Improving a nanobody against ChaB

The target is the archaeal cation transport regulator ChaB, possibly a single domain of it: MPWNSTEDLPEDIRTNLPSKAQEIFLNAFNSAWTGPCKDKASERDPCAFQRAWDAVKNLYRQEGDNWVSKDSITACPVSYS

The binder starts as this nanobody: QVQLVESGGGLVQAGGSLRLSCAASRRSVSDYSMAWFRQAPGKEREFVAKIKKRSDTTTYGDSVKGRFTISRDKGKNTVYLQMDSLKPEDTAVYYCAASSLNLTSNYLYLFEYWGQGTQVTVSS

The predicted pose of the binder on its target:
Amino acid sequence: MPWNSTEDLPEDIRTNLPSKAQEIFLNAFNSAWTGPCKDKASERDPCAFQRAWDAVKNLYRQEGDNWVSKDSITACPVSYS
Amino acid sequence: QVQLVESGGGLVQAGGSLRLSCAASRRSVSDYSMAWFRQAPGKEREFVAKIKKRSDTTTYGDSVKGRFTISRDKGKNTVYLQMDSLKPEDTAVYYCAASSLNLTSNYLYLFEYWGQGTQVTVSS
Repeated sequence: MPWNSTEDLPEDIRTNLPSKAQEIFLNAFNSAWTGPCKDKASERDPCAFQRAWDAVKNLYRQEGDNWVSKDSITACPVSYS
Repeated sequence: QVQLVESGGGLVQAGGSLRLSCAASRRSVSDYSMAWFRQAPGKEREFVAKIKKRSDTTTYGDSVKGRFTISRDKGKNTVYLQMDSLKPEDTAVYYCAASSLNLTSNYLYLFEYWGQGTQVTVSS
């Protein structure tokens, strides 16, 4: 079932992901559930959840117990003289 | 990212035993809550067992309590599901799953990594 906002996401998701990752999870789940996963019968939810996690993994990575944005990760310093 | 490969599925007679393995690579199984789920044809995927990350705490679905045991072998980076007293109702595809999250529940949407599944068939 699609969610209307990140406040409607399950508590374990809301307490474990950064706010922006929650938005990505929500939007990807809703998009998948109403689109490519809609005709999957008992696999509809697993299909949509996997696509939501794929979207999060695309933009975030695990760092210990935390999920951190790949965009906020500083590249290795390059020295310029 | 952790990668998971299940093995050990097959055909077994009712009352028999089978041990499933979930071999992990790229990351330690101790850093994840590791779980088994199963899905019989036409049914929703259901929680079977979980071993909590960095802990020996285990949780079982009601239909398998007392018959199934989940365990972790850090040296082999593998999680096992020992299935005893098997019944035809245990026939399903069994999936290994992993979650990096600090979990308070066992819903399938909490697991971000999944294996491809292994078939277990219990004949009467």

Residues are numbered sequentially along each chain, not by an antibody scheme. Every structure and every effect on binding described here is computed rather than measured.

The site on the target includes the helical residues Asp12, Ile13, Asn16, Pro46, Phe49, Trp53 and Lys57, the strand residues Gln62 and Trp67, and nearby loops. The nanobody covers most of it with CDR3, its third binding loop. Its CDR1 reaches target Gln62, its CDR2 reaches target Asp65, and its framework lies against target Ser42, Glu43 and Pro46. Each mutant is built on the running best, initially the starting design, and compared with it.

What does Y109K, in CDR3, do?

Result: The mutant comes out far behind in the prediction. Binder Tyr109 rests against target Pro10, Ile13 and Phe49, and its backbone hydrogen-bonds to Trp53. With lysine, no reliable complex emerges, probably because a charged tip suits this nonpolar patch poorly.

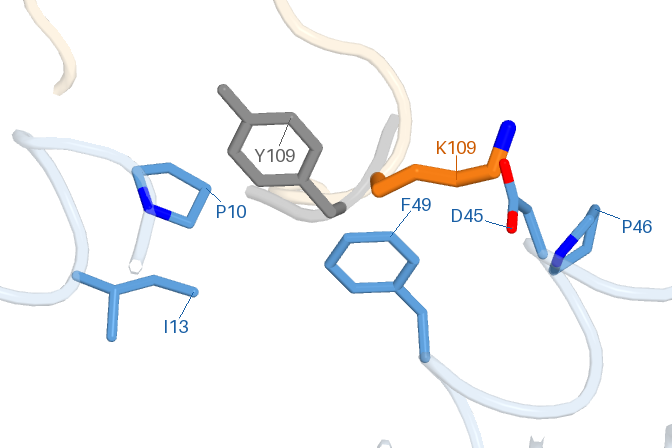
Y109K near target Pro10, Ile13 and Phe49, with the old side chain gray, the new one orange and target residues blue. In every panel, a dashed line is a polar contact in that particular model; the text goes by what most predictions agree on, which may be fewer bonds.

How does L103F, also in CDR3, fare?

Result: It comes out ahead and becomes the running best. Binder Leu103 only grazes target Asp12, whereas phenylalanine lies against it. The added packing may outweigh the loss of hydrogen bonds to Asp12 from binder Thr104 and the backbone of Ser105.

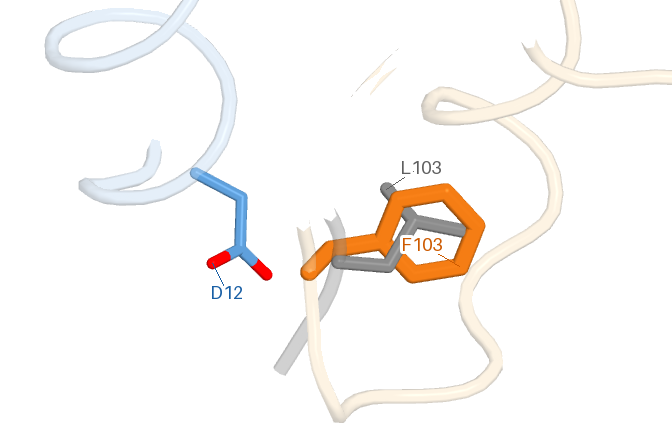
L103F beside target Asp12.

What if E112D shortens an acidic side chain in CDR3?

Result: The prediction puts this mutant far behind. Binder Glu112 lies against target Trp53 and Trp67, with a backbone hydrogen bond to Lys57. The aspartate version cannot be placed with confidence. Charge is unchanged, so reach or loop shape may matter in this sequence context.

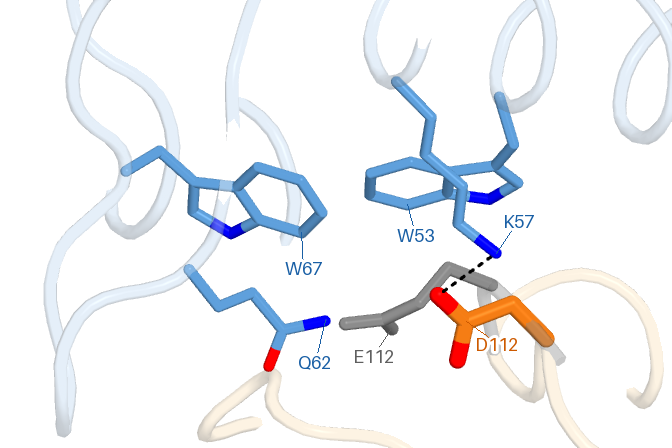
E112D among target Trp53, Lys57, Gln62 and Trp67.

What happens when CDR3 takes L101H, N102F, Y109V and L110N together?

Result: The mutant falls far behind, with no dependable pose. In the running best, binder Leu101 touches target Asn16 and Trp53, binder Asn102 bonds through its backbone to Asn16, Tyr109 covers the nonpolar patch, and Leu110 meets target Asp12. Smaller or more polar replacements could weaken the packing, but no single mutation can be blamed.

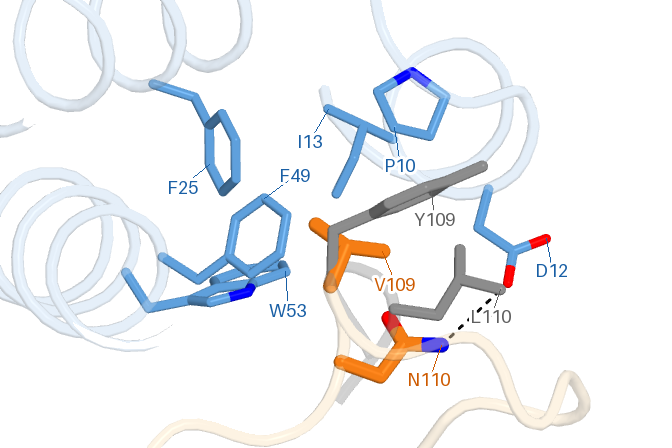
Y109V and L110N near target Pro10, Asp12, Ile13, Phe49 and Trp53.

Where does S100R, in CDR3, leave the design?

Result: It comes out behind in the prediction. Binder Ser100 touches target Gln62 and hydrogen-bonds to Trp67. Arginine keeps the Gln62 contact and bonds to the backbone of target Gly64, while binder Glu112 and Tyr113 gain contacts with Gln62. The Trp67 bond disappears, and the additions may not pay for fitting in a long, charged side chain.

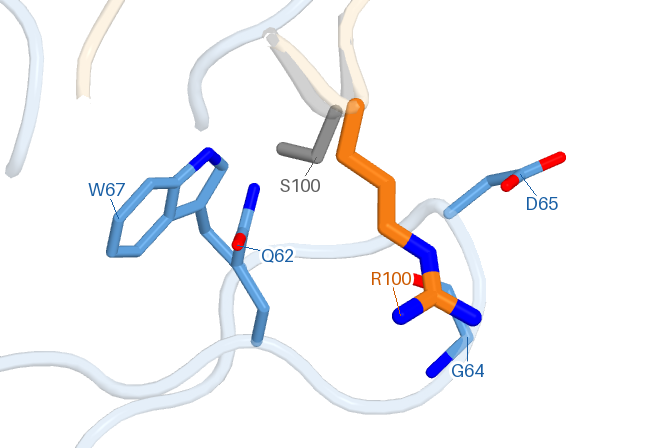
S100R near target Gln62, Gly64, Asp65 and Trp67.

What about S33D in CDR1 and T57S in CDR2, combined with F103L and E112D?

Result: This combination lands far behind, and its placement is uncertain. Binder Ser33 and Thr57 have no lasting target contact to lose. F103L undoes the earlier gain at target Asp12, and E112D has already fallen far behind alone on this design, so those two could suffice as an explanation.

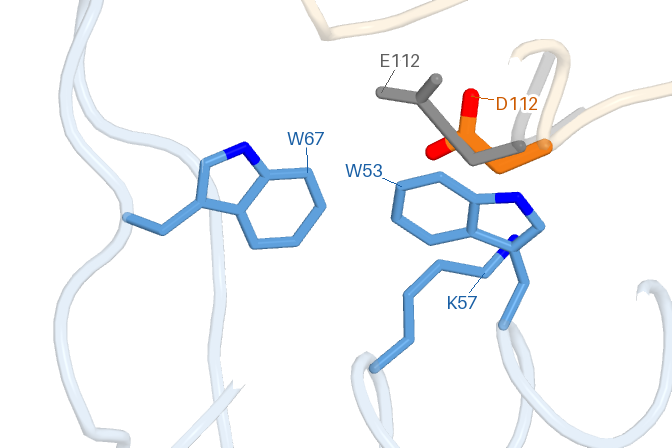
E112D beside target Trp53, Lys57 and Trp67.

How do Y32L, R54W, N102L and F103Y, spread over all three loops, compare?

Result: They come out far behind, without a trustworthy model of the complex. Leucine cannot make the side-chain hydrogen bond of binder Tyr32 to target Gln62, nor tryptophan the salt bridge of binder Arg54 to target Asp65. The CDR3 mutations alter residues touching target Asn16 and Asp12, and the separate effects are unknown.

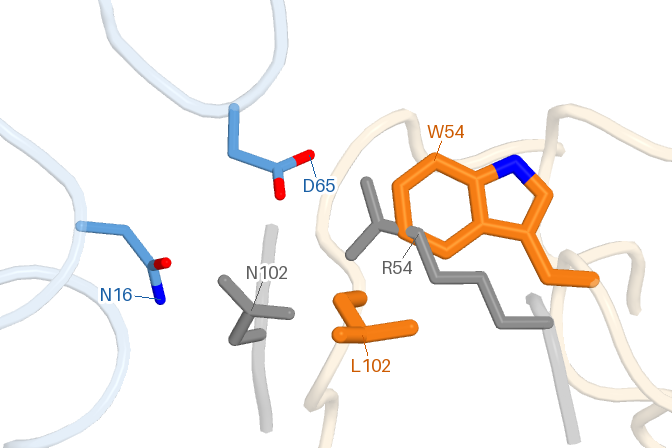
N102L and R54W with target Asn16 and Asp65.

What follows from Y32L, S105A, L108I and L110I?

Result: The prediction places the mutant behind. Binder Leu32 lets go of target Gln62, and binder Ala105 lacks the hydroxyl that bonds to target Asp12. Binder Ser100 also loses its Gln62 contact, though binder Arg27 and Glu112 gain bonds there. Both isoleucines keep the packing of the leucines, so the lost polar contacts seem the likelier cost.

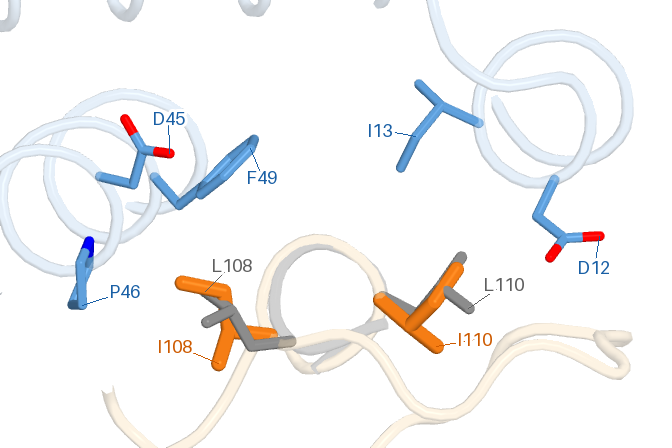
L108I and L110I near target Asp12, Asp45, Pro46 and Phe49.

What do S55G in CDR2 and L101W in CDR3 bring?

Result: The pair comes out ahead, and both join the running best. Binder Leu101 touches target Asn16 and Trp53. Tryptophan keeps those, adds target Ile13, Leu17, Asp65 and Trp67, and hydrogen-bonds to the Asp65 backbone. Binder Phe103 gains contact with target Asn16, while Asn102 and Ser105 lose their bonds to the target. Since binder position 55 makes no steady contact, the broad indole ring is the likelier source of the gain, though it is not tested alone.

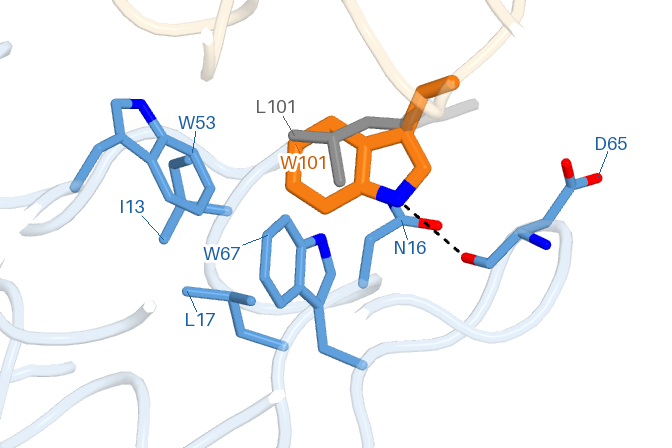
L101W among target Ile13, Asn16, Leu17, Trp53, Asp65 and Trp67.

And D31S in CDR1 with Y113T in CDR3?

Result: This mutant is ahead in the prediction, and both mutations are carried forward. Binder Tyr113 leans on target Lys57, whereas threonine hydrogen-bonds to it, and binder Glu112 loses a bond to target Trp67. Binder position 31 only brushes target Gln62 either way. A compact hydroxyl partner may suit the lysine, but the two mutations are not separated.

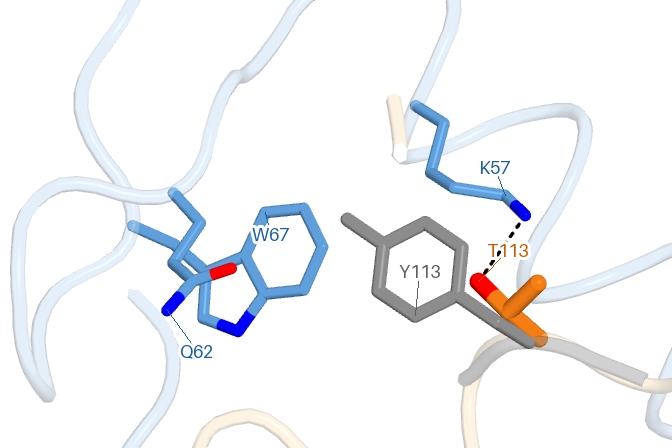
Y113T near target Lys57, Gln62 and Trp67.

What does E112D do on this running best?

Result: It comes out about level and is not kept. Binder Asp112 preserves the glutamate's contacts with target Trp53, Trp67 and Lys57, and adds a hydrogen bond to Gln62. The same mutation was very costly earlier, so the intervening changes apparently let the loop accommodate it.

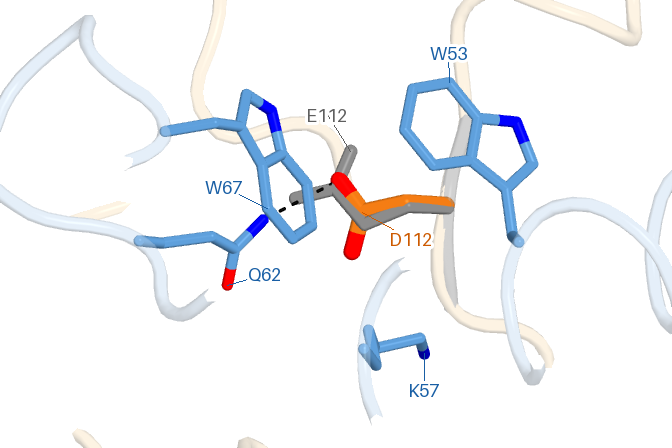
E112D with target Trp53, Lys57, Gln62 and Trp67.

What if F103W enlarges a CDR3 ring?

Result: The mutant drops far behind. Binder Phe103 sits against target Asp12 and Asn16, and with tryptophan no convincing pose is found. The larger ring may not fit, although there are no contacts to confirm that.

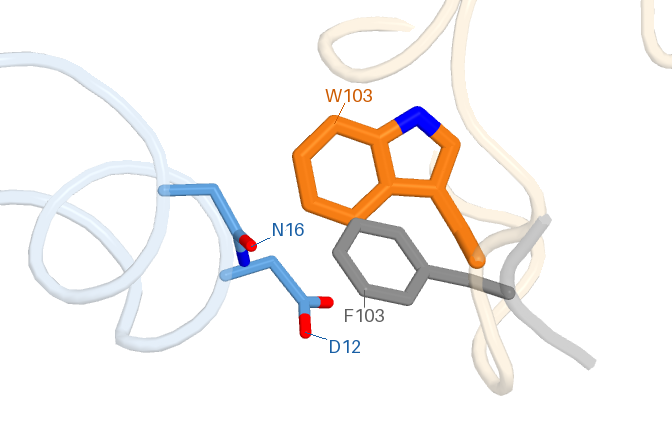
F103W beside target Asp12 and Asn16.

How does R27M in CDR1 fare alongside S100T, Y109M and E112V?

Result: The set comes out far behind in the prediction. Binder Thr100 loses the hydrogen bond to target Trp67, and binder Met109 loses the one tyrosine now makes to target Asp12. Binder Met27 has no steady contact, and binder Gln1 leaves target Lys57. Yet Met109 and Val112 retain the old packing, so the contacts only partly explain so large a drop.

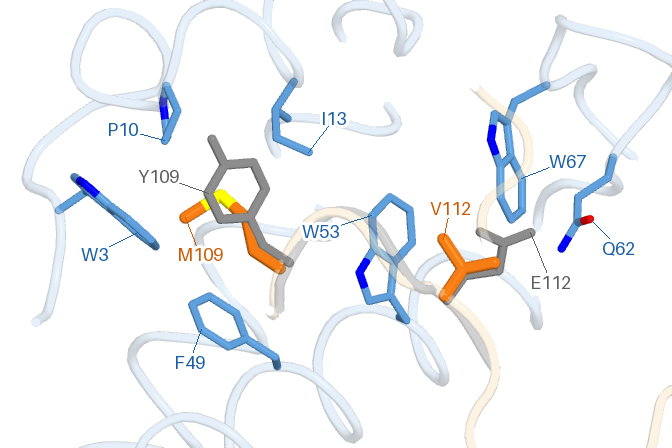
Y109M and E112V near target Pro10, Ile13, Phe49, Trp53 and Trp67.

What comes of Y32T with L108E?

Result: The pair finishes far behind and cannot be reliably positioned. Threonine is probably too short to replace binder Tyr32 at target Gln62, and glutamate puts a charge where binder Leu108 meets the nonpolar ring of target Pro46. Either could be responsible.

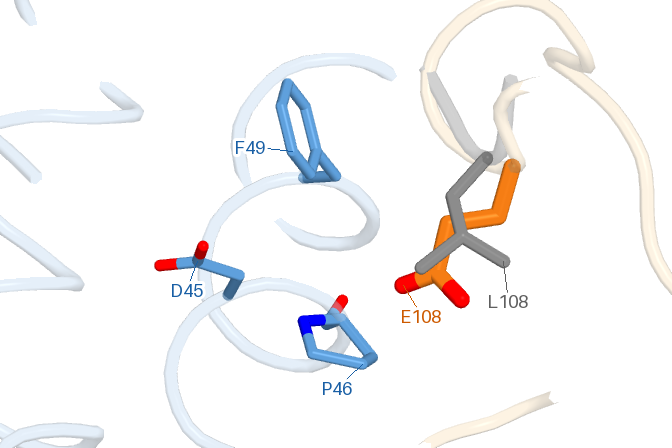
L108E near target Asp45, Pro46 and Phe49.

What about S31T with L108T?

Result: In the prediction, this mutant is far behind. Binder Thr31 gains a backbone hydrogen bond to target Gln62, but binder Thr108 loses the leucine's hold on target Pro46. The framework also trades bonds to target Ser42 for bonds to Glu43. Together with the previous mutant, this suggests that position 108 needs nonpolar bulk, though neither isolates it.

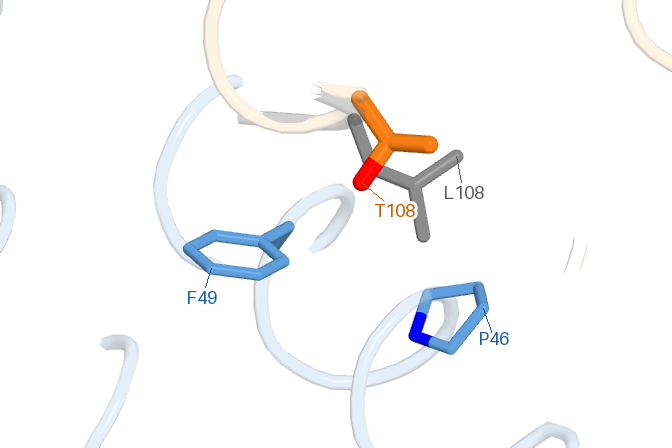
L108T beside target Pro46 and Phe49.

What does F103L do by itself now?

Result: The prediction is about even, so the running best keeps phenylalanine. Leucine gives up the packing against target Asp12 and Asn16, and binder Tyr109 loses its bond to Asp12. The ring's earlier advantage seems to have faded, perhaps because binder Trp101 now holds the same target helix.

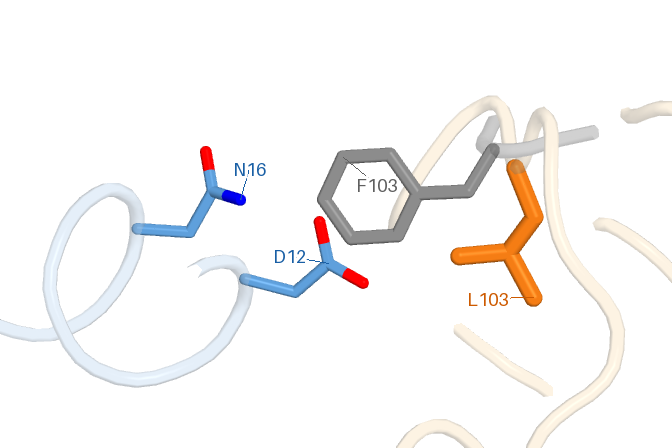
F103L near target Asp12 and Asn16.

Where does D56G in CDR2 lead when joined by F103L, T104E and E112D?

Result: The mutant comes out ahead, and all four enter the running best. Binder Asp112 keeps the glutamate's contacts and adds packing and a salt bridge with target Lys57, plus a hydrogen bond to Gln62. Binder Gly56, Leu103 and Glu104 make no steady contact. Binder Ser100 moves its bond from target Trp67 to Gln62, binder Tyr32 leaves Gln62, and Ser105 regains target Asp12. The salt bridge plausibly helps, but E112D alone was level, so the gain appears to need its companions.

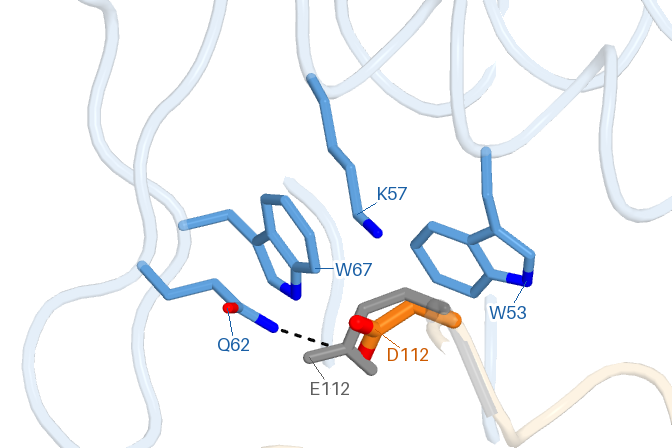
E112D amid target Trp53, Lys57, Gln62 and Trp67.

What happens with F111A and D112E in CDR3?

Result: They come out far behind in the prediction. Binder Glu112 loses the salt bridge to target Lys57 and the bond to Gln62. Binder Ser100 loses its Gln62 bond too, and Trp101 its packing on target Asp65, though the framework gains bonds to target Glu43. Position 111 scarcely reaches target Trp53 either way, but its ring may support the loop, so both mutations could contribute.

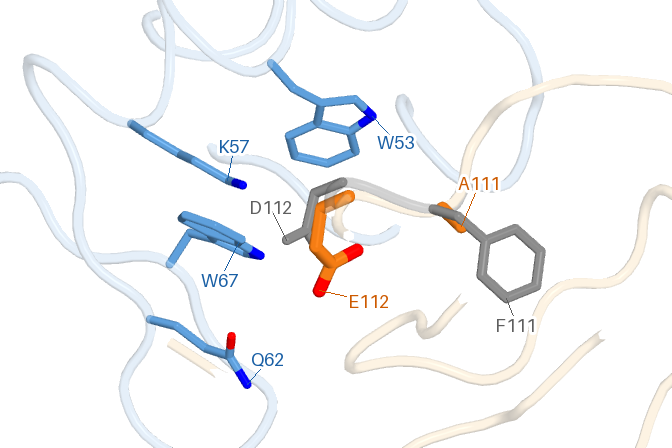
D112E and F111A near target Trp53, Lys57, Gln62 and Trp67.

How do K53V and R54Q in CDR2 fare with S100P and L110M?

Result: The mutant ends up behind. Binder Lys53 and Arg54 both form salt bridges with target Asp65, and their neutral replacements lose contact. Binder Pro100 still meets target Gln62 and Met110 still meets target Asp12, while a few contacts elsewhere lapse, including the Asp112 bond to Gln62. Lost charge pairing is a likely cause, though not an isolated one.

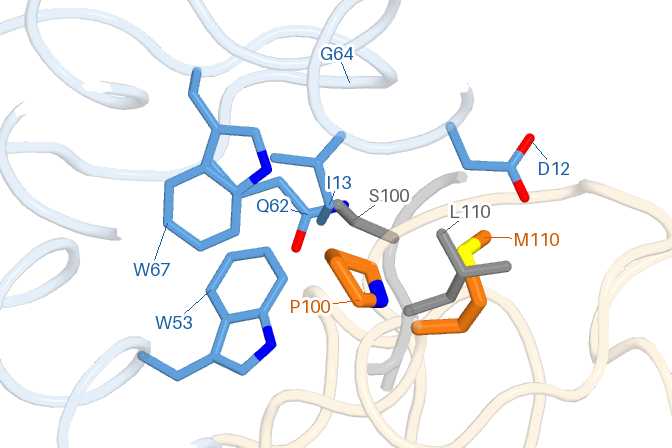
S100P and L110M near target Asp12, Gln62 and Trp67.

The overall best carries D31S, S55G, D56G, L101W, T104E, E112D and Y113T, with position 103 back at leucine. It comes out far ahead of the start in the prediction, and its interface is modelled with confidence.

Its sequence is: QVQLVESGGGLVQAGGSLRLSCAASRRSVSSYSMAWFRQAPGKEREFVAKIKKRGGTTTYGDSVKGRFTISRDKGKNTVYLQMDSLKPEDTAVYYCAASSWNLESNYLYLFDTWGQGTQVTVSS

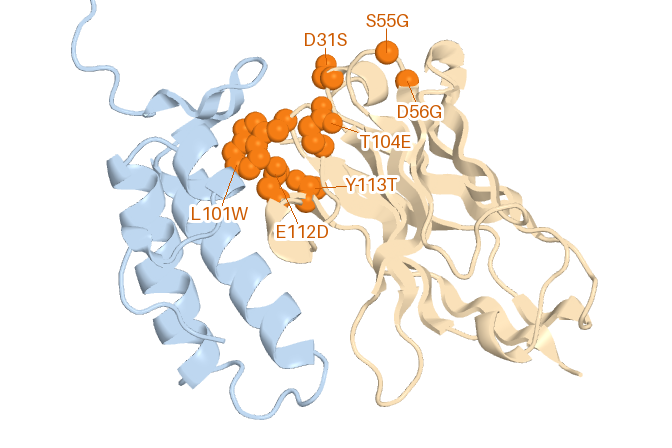
The final complex, with the target pale blue, the binder pale orange and side chains that differ from the start as orange spheres.

So what does this target want from a binder? The predictions favor a nonpolar core supplied by CDR3. Tryptophan at 101 spans target Ile13, Leu17, Trp53 and Trp67, tyrosine at 109 covers target Pro10, Ile13 and Phe49, and leucine at 108 sits on target Pro46 and Phe49.

Around that core, they favor short polar side chains: binder Ser100 at target Gln62, Ser105 at target Asp12, and Asp112 and Thr113 at target Lys57, with the aspartate paying off only in a suitable sequence context. They also favor positive charges at binder positions 53 and 54, facing target Asp65.

The clearest things to avoid, each tested alone, are lysine at 109, tryptophan at 103 and arginine at 100. Combined mutants also argue, less directly, against a polar residue at 108, alanine at 111 and neutralizing the charged pair in CDR2.